The target was a DUF5666 domain-containing protein.

Target sequence: MKKYLILLVVALFFTAAKAFDKGEWTGFISDDKCGAKGNNKGHAACAKDCVKKGAKIVFVSGGKVYAIKDTKKAENFVGEEVTVSGSITDGVLEITKLVKKSE

Starting nanobody, numbered sequentially rather than by an antibody scheme: QLQLQESGPGLVKPSETLSLTCTVSGGSSSLSGYYWSWIRQPPGKGLEWIGHILASVVTNYNPSLENRVTISVDTSKNQFSLKLSSVTAADTAVYYCARSVLGGADPGDFDYRGQGTLVTVSS

Predicted structure:
Amino acid sequence: MKKYLILLVVALFFTAAKAFDKGEWTGFISDDKCGAKGNNKGHAACAKDCVKKGAKIVFVSGGKVYAIKDTKKAENFVGEEVTVSGSITDGVLEITKLVKKSE
Amino acid sequence: QLQLQESGPGLVKPSETLSLTCTVSGGSSSLSGYYWSWIRQPPGKGLEWIGHILASVVTNYNPSLENRVTISVDTSKNQFSLKLSSVTAADTAVYYCARSVLGGADPGDFDYRGQGTLVTVSS
Repeated sequence: MKKYLILLVVALFFTAAKAFDKGEWTGFISDDKCGAKGNNKGHAACAKDCVKKGAKIVFVSGGKVYAIKDTKKAENFVGEEVTVSGSITDGVLEITKLVKKSE
Repeated sequence: QLQLQESGPGLVKPSETLSLTCTVSGGSSSLSGYYWSWIRQPPGKGLEWIGHILASVVTNYNPSLENRVTISVDTSKNQFSLKLSSVTAADTAVYYCARSVLGGADPGDFDYRGQGTLVTVSS
């Protein structure tokens, strides 16, 4: 029993050092001009308009702003509150799954 | 407490490249989740926004400077840098690095700012 616990602890230490935080986050798909203000549906029209004019798509969650590695999964959800599954590394979100947050 | 410190040469010759580094330390000093900006103030003039970077991949530059400006990040050192090429005497200014959660150019939106470093462009 202790040998298995030691192996698990060692594995956890190694994974923590890589900043591979697989997880789930709720937030808004928005634009890089609004920043943290893009955290509500009241900004949706502004976010859509800014992205149409060339602003970059970002993810706003917890008062912070994350770049998105591949925006293809997010591009049809600008201005929407979503739950994303994936990883955040050095401020860049890689999306594996995205679901519009139900009300 | 978060601290931002500018570093780099204080004197740069005309036509050369101005290069500055901002070191972020203290508190929760991760660069993740924030815009990291460069601004400057020429003698006797107002603040001018140079540009910012988000997560090493999203950059926006002042259109008047964009052909000469590069902003980059080294996350392993908690640093971000400014390079301004082909400098003239008009580029003499106090240069500041700054942080924001907003993507605009308004200096009032910065929640932390460095103390500034004077760069003189002169023969």

All structures and binding effects here were computed rather than measured, so each should be read as a prediction.

## Step 1: Position 35

The first change was Y to H at position 35, in the binder's CDR1. The tyrosine had hydrogen-bonded to the backbone of target D32 and rested against target G35 and V65. The model suggested that histidine greatly hindered recognition of the target. The variant could not be placed reliably, perhaps because the smaller ring could not supply both the bond and the packing. The starting sequence remained the working design.

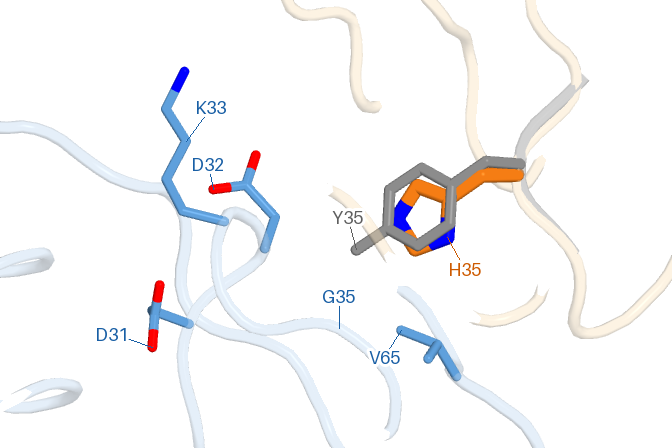
Y to H at position 35 beside target D32, G35 and V65, with the old side chain gray, the new one orange and target residues blue. Each close-up shows one of several predicted models, with close polar atoms joined by dashes; the text counts only contacts that most of the models share.

## Step 2: Position 101

In CDR3, V101 lay against target A36 and shared a backbone hydrogen bond with it. Changing V to Y at position 101 was predicted to be unfavorable for binding. Tyrosine kept both interactions, so the contacts did not explain the decline. Valine was retained.

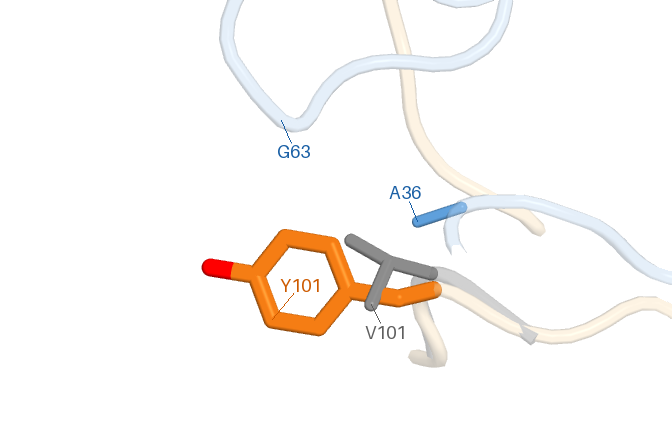
V to Y at position 101, with target A36 and G63.

## Step 3: Position 55

Next came A to G at position 55 in CDR2, where alanine had pressed against target G91. According to the model, this greatly strengthened the interface, and the variant became the working design.

Glycine only grazed target D90 and G91. Elsewhere, binder framework residue T75 gained a hydrogen bond to target D90, while binder V58 lost its packing against target D32. Removing the methyl group may have let CDR2 settle more comfortably beside the target loop.

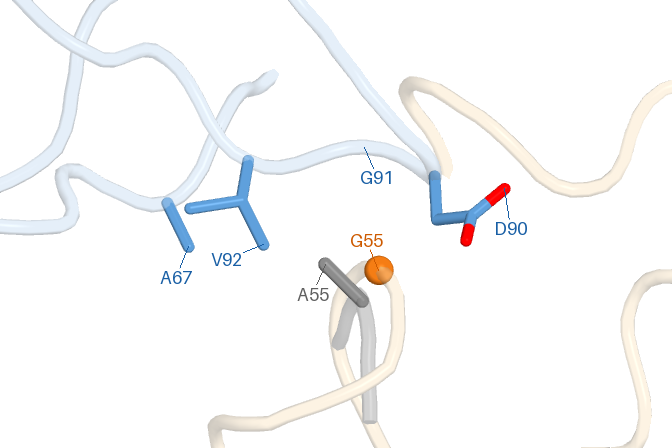
A to G at position 55, with target D90, G91 and V92.

## Step 4: Position 56

The neighboring CDR2 residue, S56, formed a hydrogen bond to the backbone of target D90. If S to Y at position 56 was applied, binding was expected to fall sharply. Tyrosine leaned against target D90 without making that bond, which suggested that a short hydroxyl-bearing side chain suited this loop better than a bulky ring. Serine stayed.

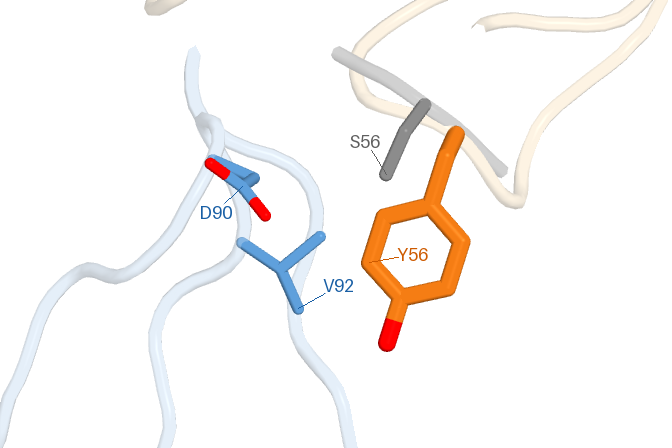
S to Y at position 56, with target D90 and V92.

## Step 5: Position 54

L to Y at position 54 replaced a CDR2 leucine that sat against V65 on a target strand. For this variant, the predicted strength of binding shrank markedly, and no dependable bound arrangement emerged. Leucine and valine make a natural nonpolar pair, and the longer, polar-tipped tyrosine probably fitted the space poorly. The change was set aside.

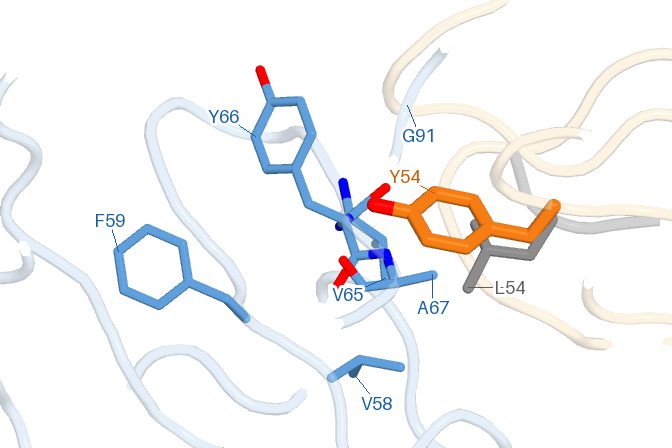
L to Y at position 54, laid onto the earlier design's pose, with target V65, Y66 and A67.

## Step 6: Positions 55 and 102

This step combined G to L at position 55 in CDR2 with L to Y at position 102 in CDR3. The glycine had skimmed target D90 and G91, and the original leucine had lain against target K37. Modeling suggested that the pair severely hindered recognition. The binder's placement became uncertain. Added bulk at either site could have been responsible, but the effects could not be separated, and neither change was kept.

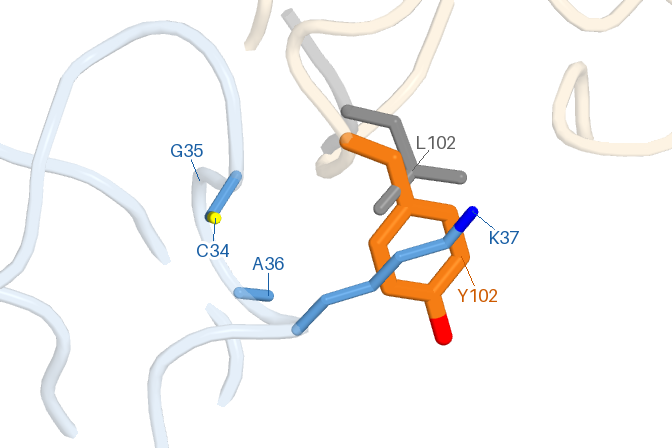
L to Y at position 102, with target G35, A36 and K37.

## Step 7: Position 103

G103 in CDR3 shared a backbone hydrogen bond with target K33. G to R at position 103 was computed to be unfavorable for binding. Arginine rested against target K33 but lost the bond, and a new backbone hydrogen bond between binder T59 and target K56 did not compensate. Glycine, which was retained, may have allowed a loop shape that aligned the two main chains.

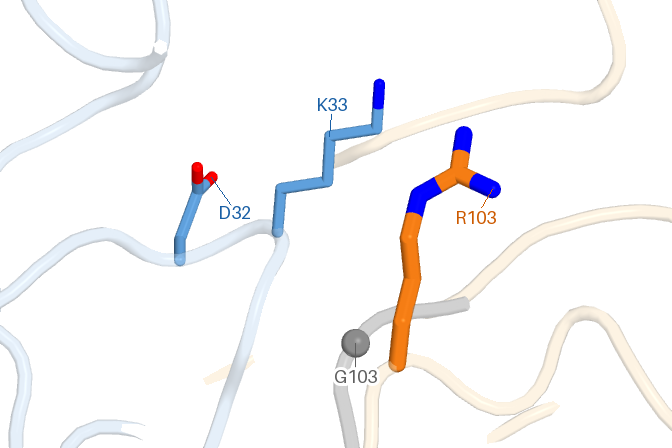
G to R at position 103, with target D32 and K33.

## Step 8: Position 33

G to S at position 33 altered a CDR1 residue whose backbone was hydrogen-bonded to that of target V65. The model indicated a much weaker interface and found no convincing way to seat the variant. Where a loop pairs closely with a strand, even a small side chain can crowd the partner or restrict the backbone, and either may have happened here. The working design kept its glycine.

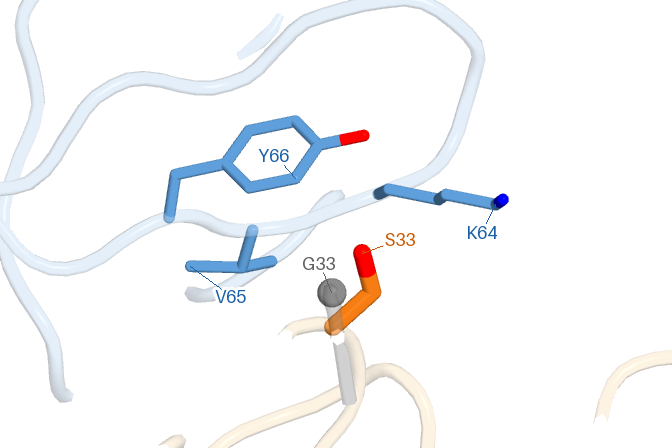
G to S at position 33, laid onto the earlier design's pose, with target K64, V65 and Y66.

## Step 9: Position 35

Y to V at position 35 removed the tyrosine that bonded to the target's D32 backbone and touched its G35 and V65. With this change applied, binding was predicted to go down, so it was not kept.

Valine made no consistent contact with the target. Binder H52 gained packing and a hydrogen bond with target D32, and binder S32 came against target D90, while binder T75 lost its bond and packing there. This rearrangement may have cushioned the loss, which was milder than with histidine at position 35.

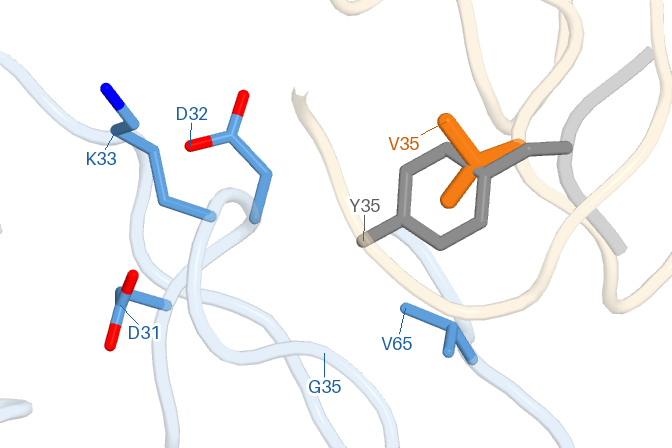
Y to V at position 35, with target D32, G35 and V65.

## Step 10: Position 34

In CDR1, Y34 lay along target K64. For the variant with Y to Q at position 34, modeled binding strength dropped steeply, and the complex could not be predicted with confidence. An aromatic ring offers a broad surface to the carbon chain of lysine, which the flexible, polar glutamine probably could not match. Tyrosine remained.

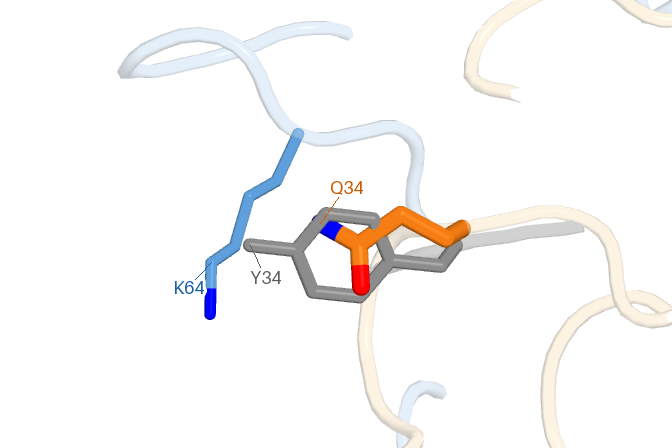
Y to Q at position 34, with target K64.

## Step 11: Position 102

L to T at position 102 replaced the CDR3 leucine that touched target K37. The model suggested that this enhanced recognition, and the change entered the working design. Threonine preserved the contact with target K37, and binder Y35 gained packing against target D32. A smaller, more polar residue may have suited the charged lysine's surroundings while letting nearby residues sit closer.

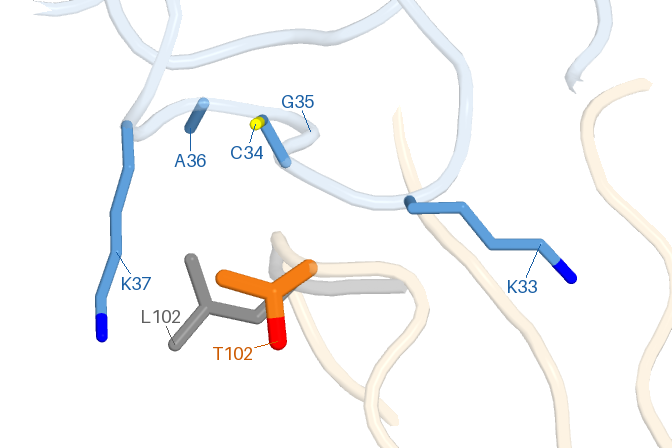
L to T at position 102, with target K33, A36 and K37.

## Step 12: Position 55

G to K at position 55 put a long, charged side chain where glycine had only brushed target D90 and G91. It was predicted to be highly unfavorable for binding and was dropped.

Lysine lay against target D90 and formed a salt bridge with it. Binder V57 also reached target A67, but binder T75 lost its packing on target D90. Since glycine had outperformed alanine too, leaving room here appeared to matter more than pairing charges.

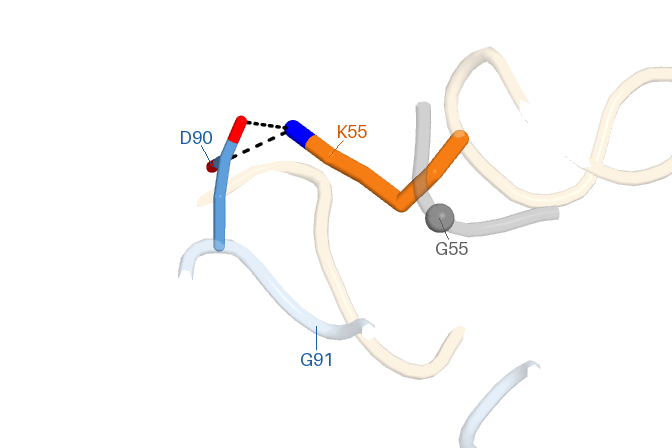
G to K at position 55, with target D90 and G91.

## Step 13: Positions 32 and 35

Two CDR1 changes came together, S to D at position 32 and Y to W at position 35. Serine had bonded to the target's G91 backbone, while tyrosine had bonded to its D32 backbone and nestled against its D32, G35 and V65. In the model, the pair greatly weakened the interface, leaving no trustworthy placement. Aspartate might have been repelled by target D90, or tryptophan might have been too large, but neither was tested alone. Both were discarded.

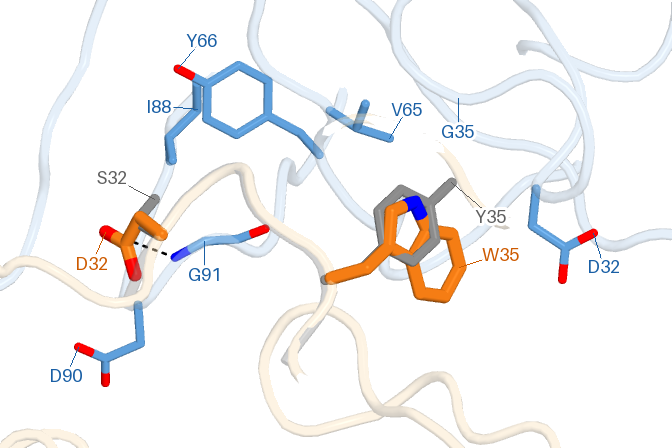
Y to W at position 35 and S to D at position 32, with target D32, V65, D90 and G91.

## Step 14: Position 35

Y to R at position 35 exchanged the ring that met target D32, G35 and V65 for a flexible, positive side chain. If this change was made, binding was expected to go down substantially. No reliable complex was obtained. Although target D32 was acidic, tyrosine's hydrogen bond had been to its backbone, so an opposite charge was probably no substitute for the ring's shape. The working design was unchanged.

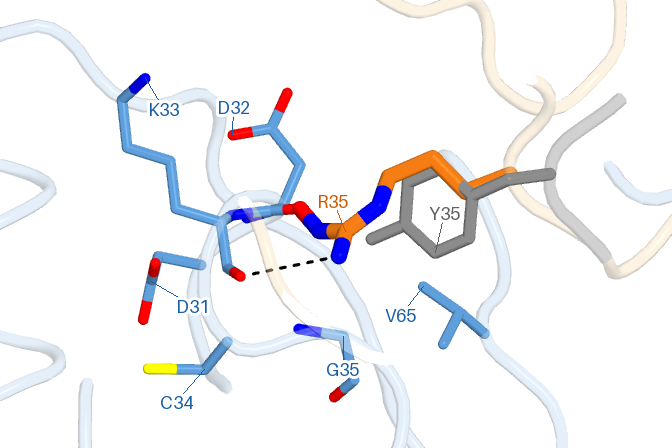
Y to R at position 35, with target D31, D32, G35 and V65.

## Step 15: Positions 58 and 101

V to I at position 58 in CDR2 was paired with V to T at position 101 in CDR3. The first valine had touched target K56, and the second had made both packing and a backbone hydrogen bond with target A36. For this variant, predicted binding strength grew, and both changes were carried forward.

Isoleucine kept the contact with target K56 and extended to target A67. Threonine held the backbone bond to target A36 but gave up the packing. Isoleucine's extra reach was a plausible contributor, though the gain could be assigned only to the pair.

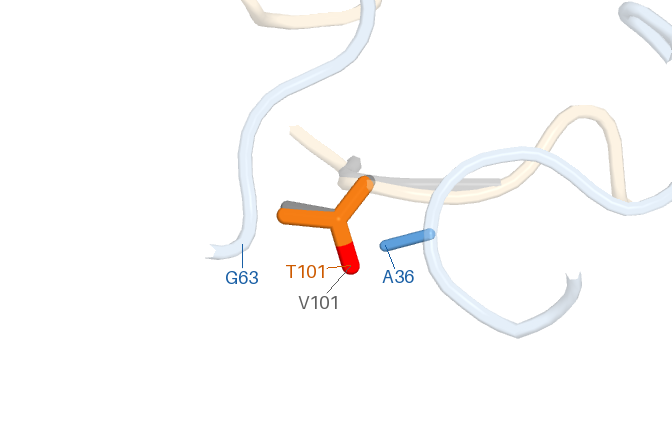
V to T at position 101, with target A36 and G63.

## Step 16: Position 103

G to K at position 103 replaced the CDR3 glycine that paired with the backbone of target K33. The model suggested that lysine hindered recognition. It made only glancing contact with target K33 and lost the hydrogen bond, although binder I58 gained packing against target D32. As with arginine, an altered loop shape or repulsion between positive charges could have been the cause. Glycine was kept.

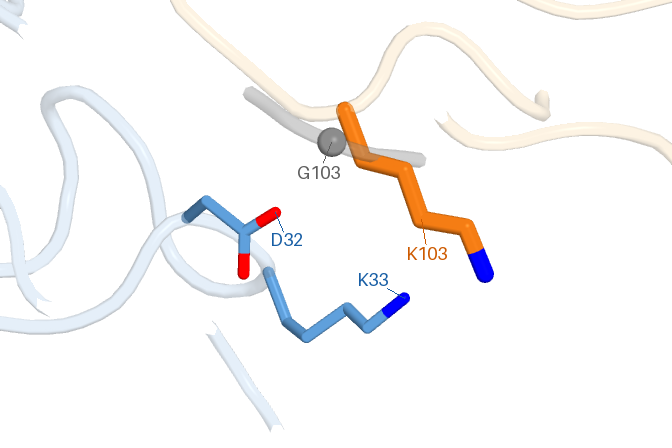
G to K at position 103, with target D32 and K33.

## Step 17: Position 35

Binder Y35 still bonded to the target's D32 backbone and lay against its D32, G35 and V65. Y to K at position 35 was computed to be strongly unfavorable for binding. Lysine reproduced the hydrogen bond but none of the packing, which implied that the bond was insufficient without the fit of the ring. Tyrosine stayed in place.

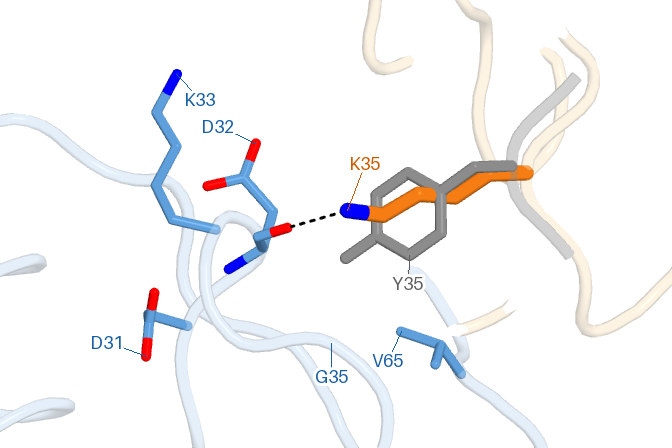
Y to K at position 35, with target D32, G35 and V65.

## Step 18: Position 32

S to G at position 32 removed the CDR1 side chain that hydrogen-bonded to the backbone of target G91. The model indicated that the interface stayed about as strong as before. Glycine only skimmed target K64, D90 and G91, so the lost bond apparently contributed little, or added flexibility offset it. With no clear gain, serine was retained.

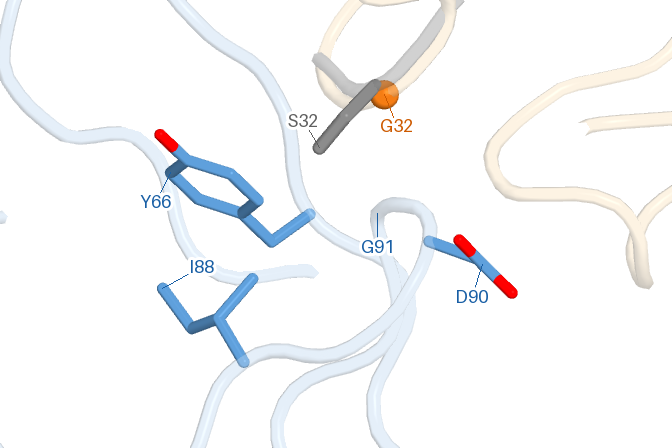
S to G at position 32, with target Y66, I88, D90 and G91.

## The resulting design

The best design overall was the working design from step 15, with far better predicted binding than the start. It carried A to G at position 55, V to I at position 58, V to T at position 101 and L to T at position 102, and its interface was modeled with confidence.

Final sequence: QLQLQESGPGLVKPSETLSLTCTVSGGSSSLSGYYWSWIRQPPGKGLEWIGHILGSVITNYNPSLENRVTISVDTSKNQFSLKLSSVTAADTAVYYCARSTTGGADPGDFDYRGQGTLVTVSS

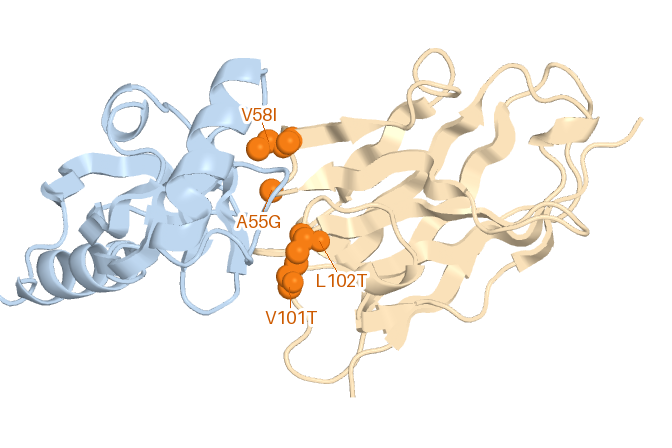
The whole final complex, with the target pale blue, the binder pale orange and side chains that differ from the start as orange spheres.

In CDR1, the predictions favored glycine at position 33 for backbone pairing with target V65, and tyrosine at 34 against target K64. They also favored tyrosine at 35, which combined a bond to the target's D32 backbone with packing on its D32, G35 and V65. Position 32 accepted serine or glycine.

In CDR2, they favored leucine at 54 against target V65, with glycine at 55 and serine at 56 beside the target's D90 loop. Binder V57, N60 and framework T75 contacted target V92, D32 and D90, respectively, but were never varied. In CDR3, the preference was for threonine at 102 against target K37 and glycine at 103 for backbone pairing with target K33. Isoleucine at 58 and threonine at 101 were favored as a pair.

The predictions argued against replacing binder Y35, adding side chains at binder positions 33, 55 or 103, and placing tyrosine at 54, 56 or 101. Overall, they favored a binder that preserved its aromatic packing and stayed small wherever the two backbones came close, even where a larger residue offered a salt bridge.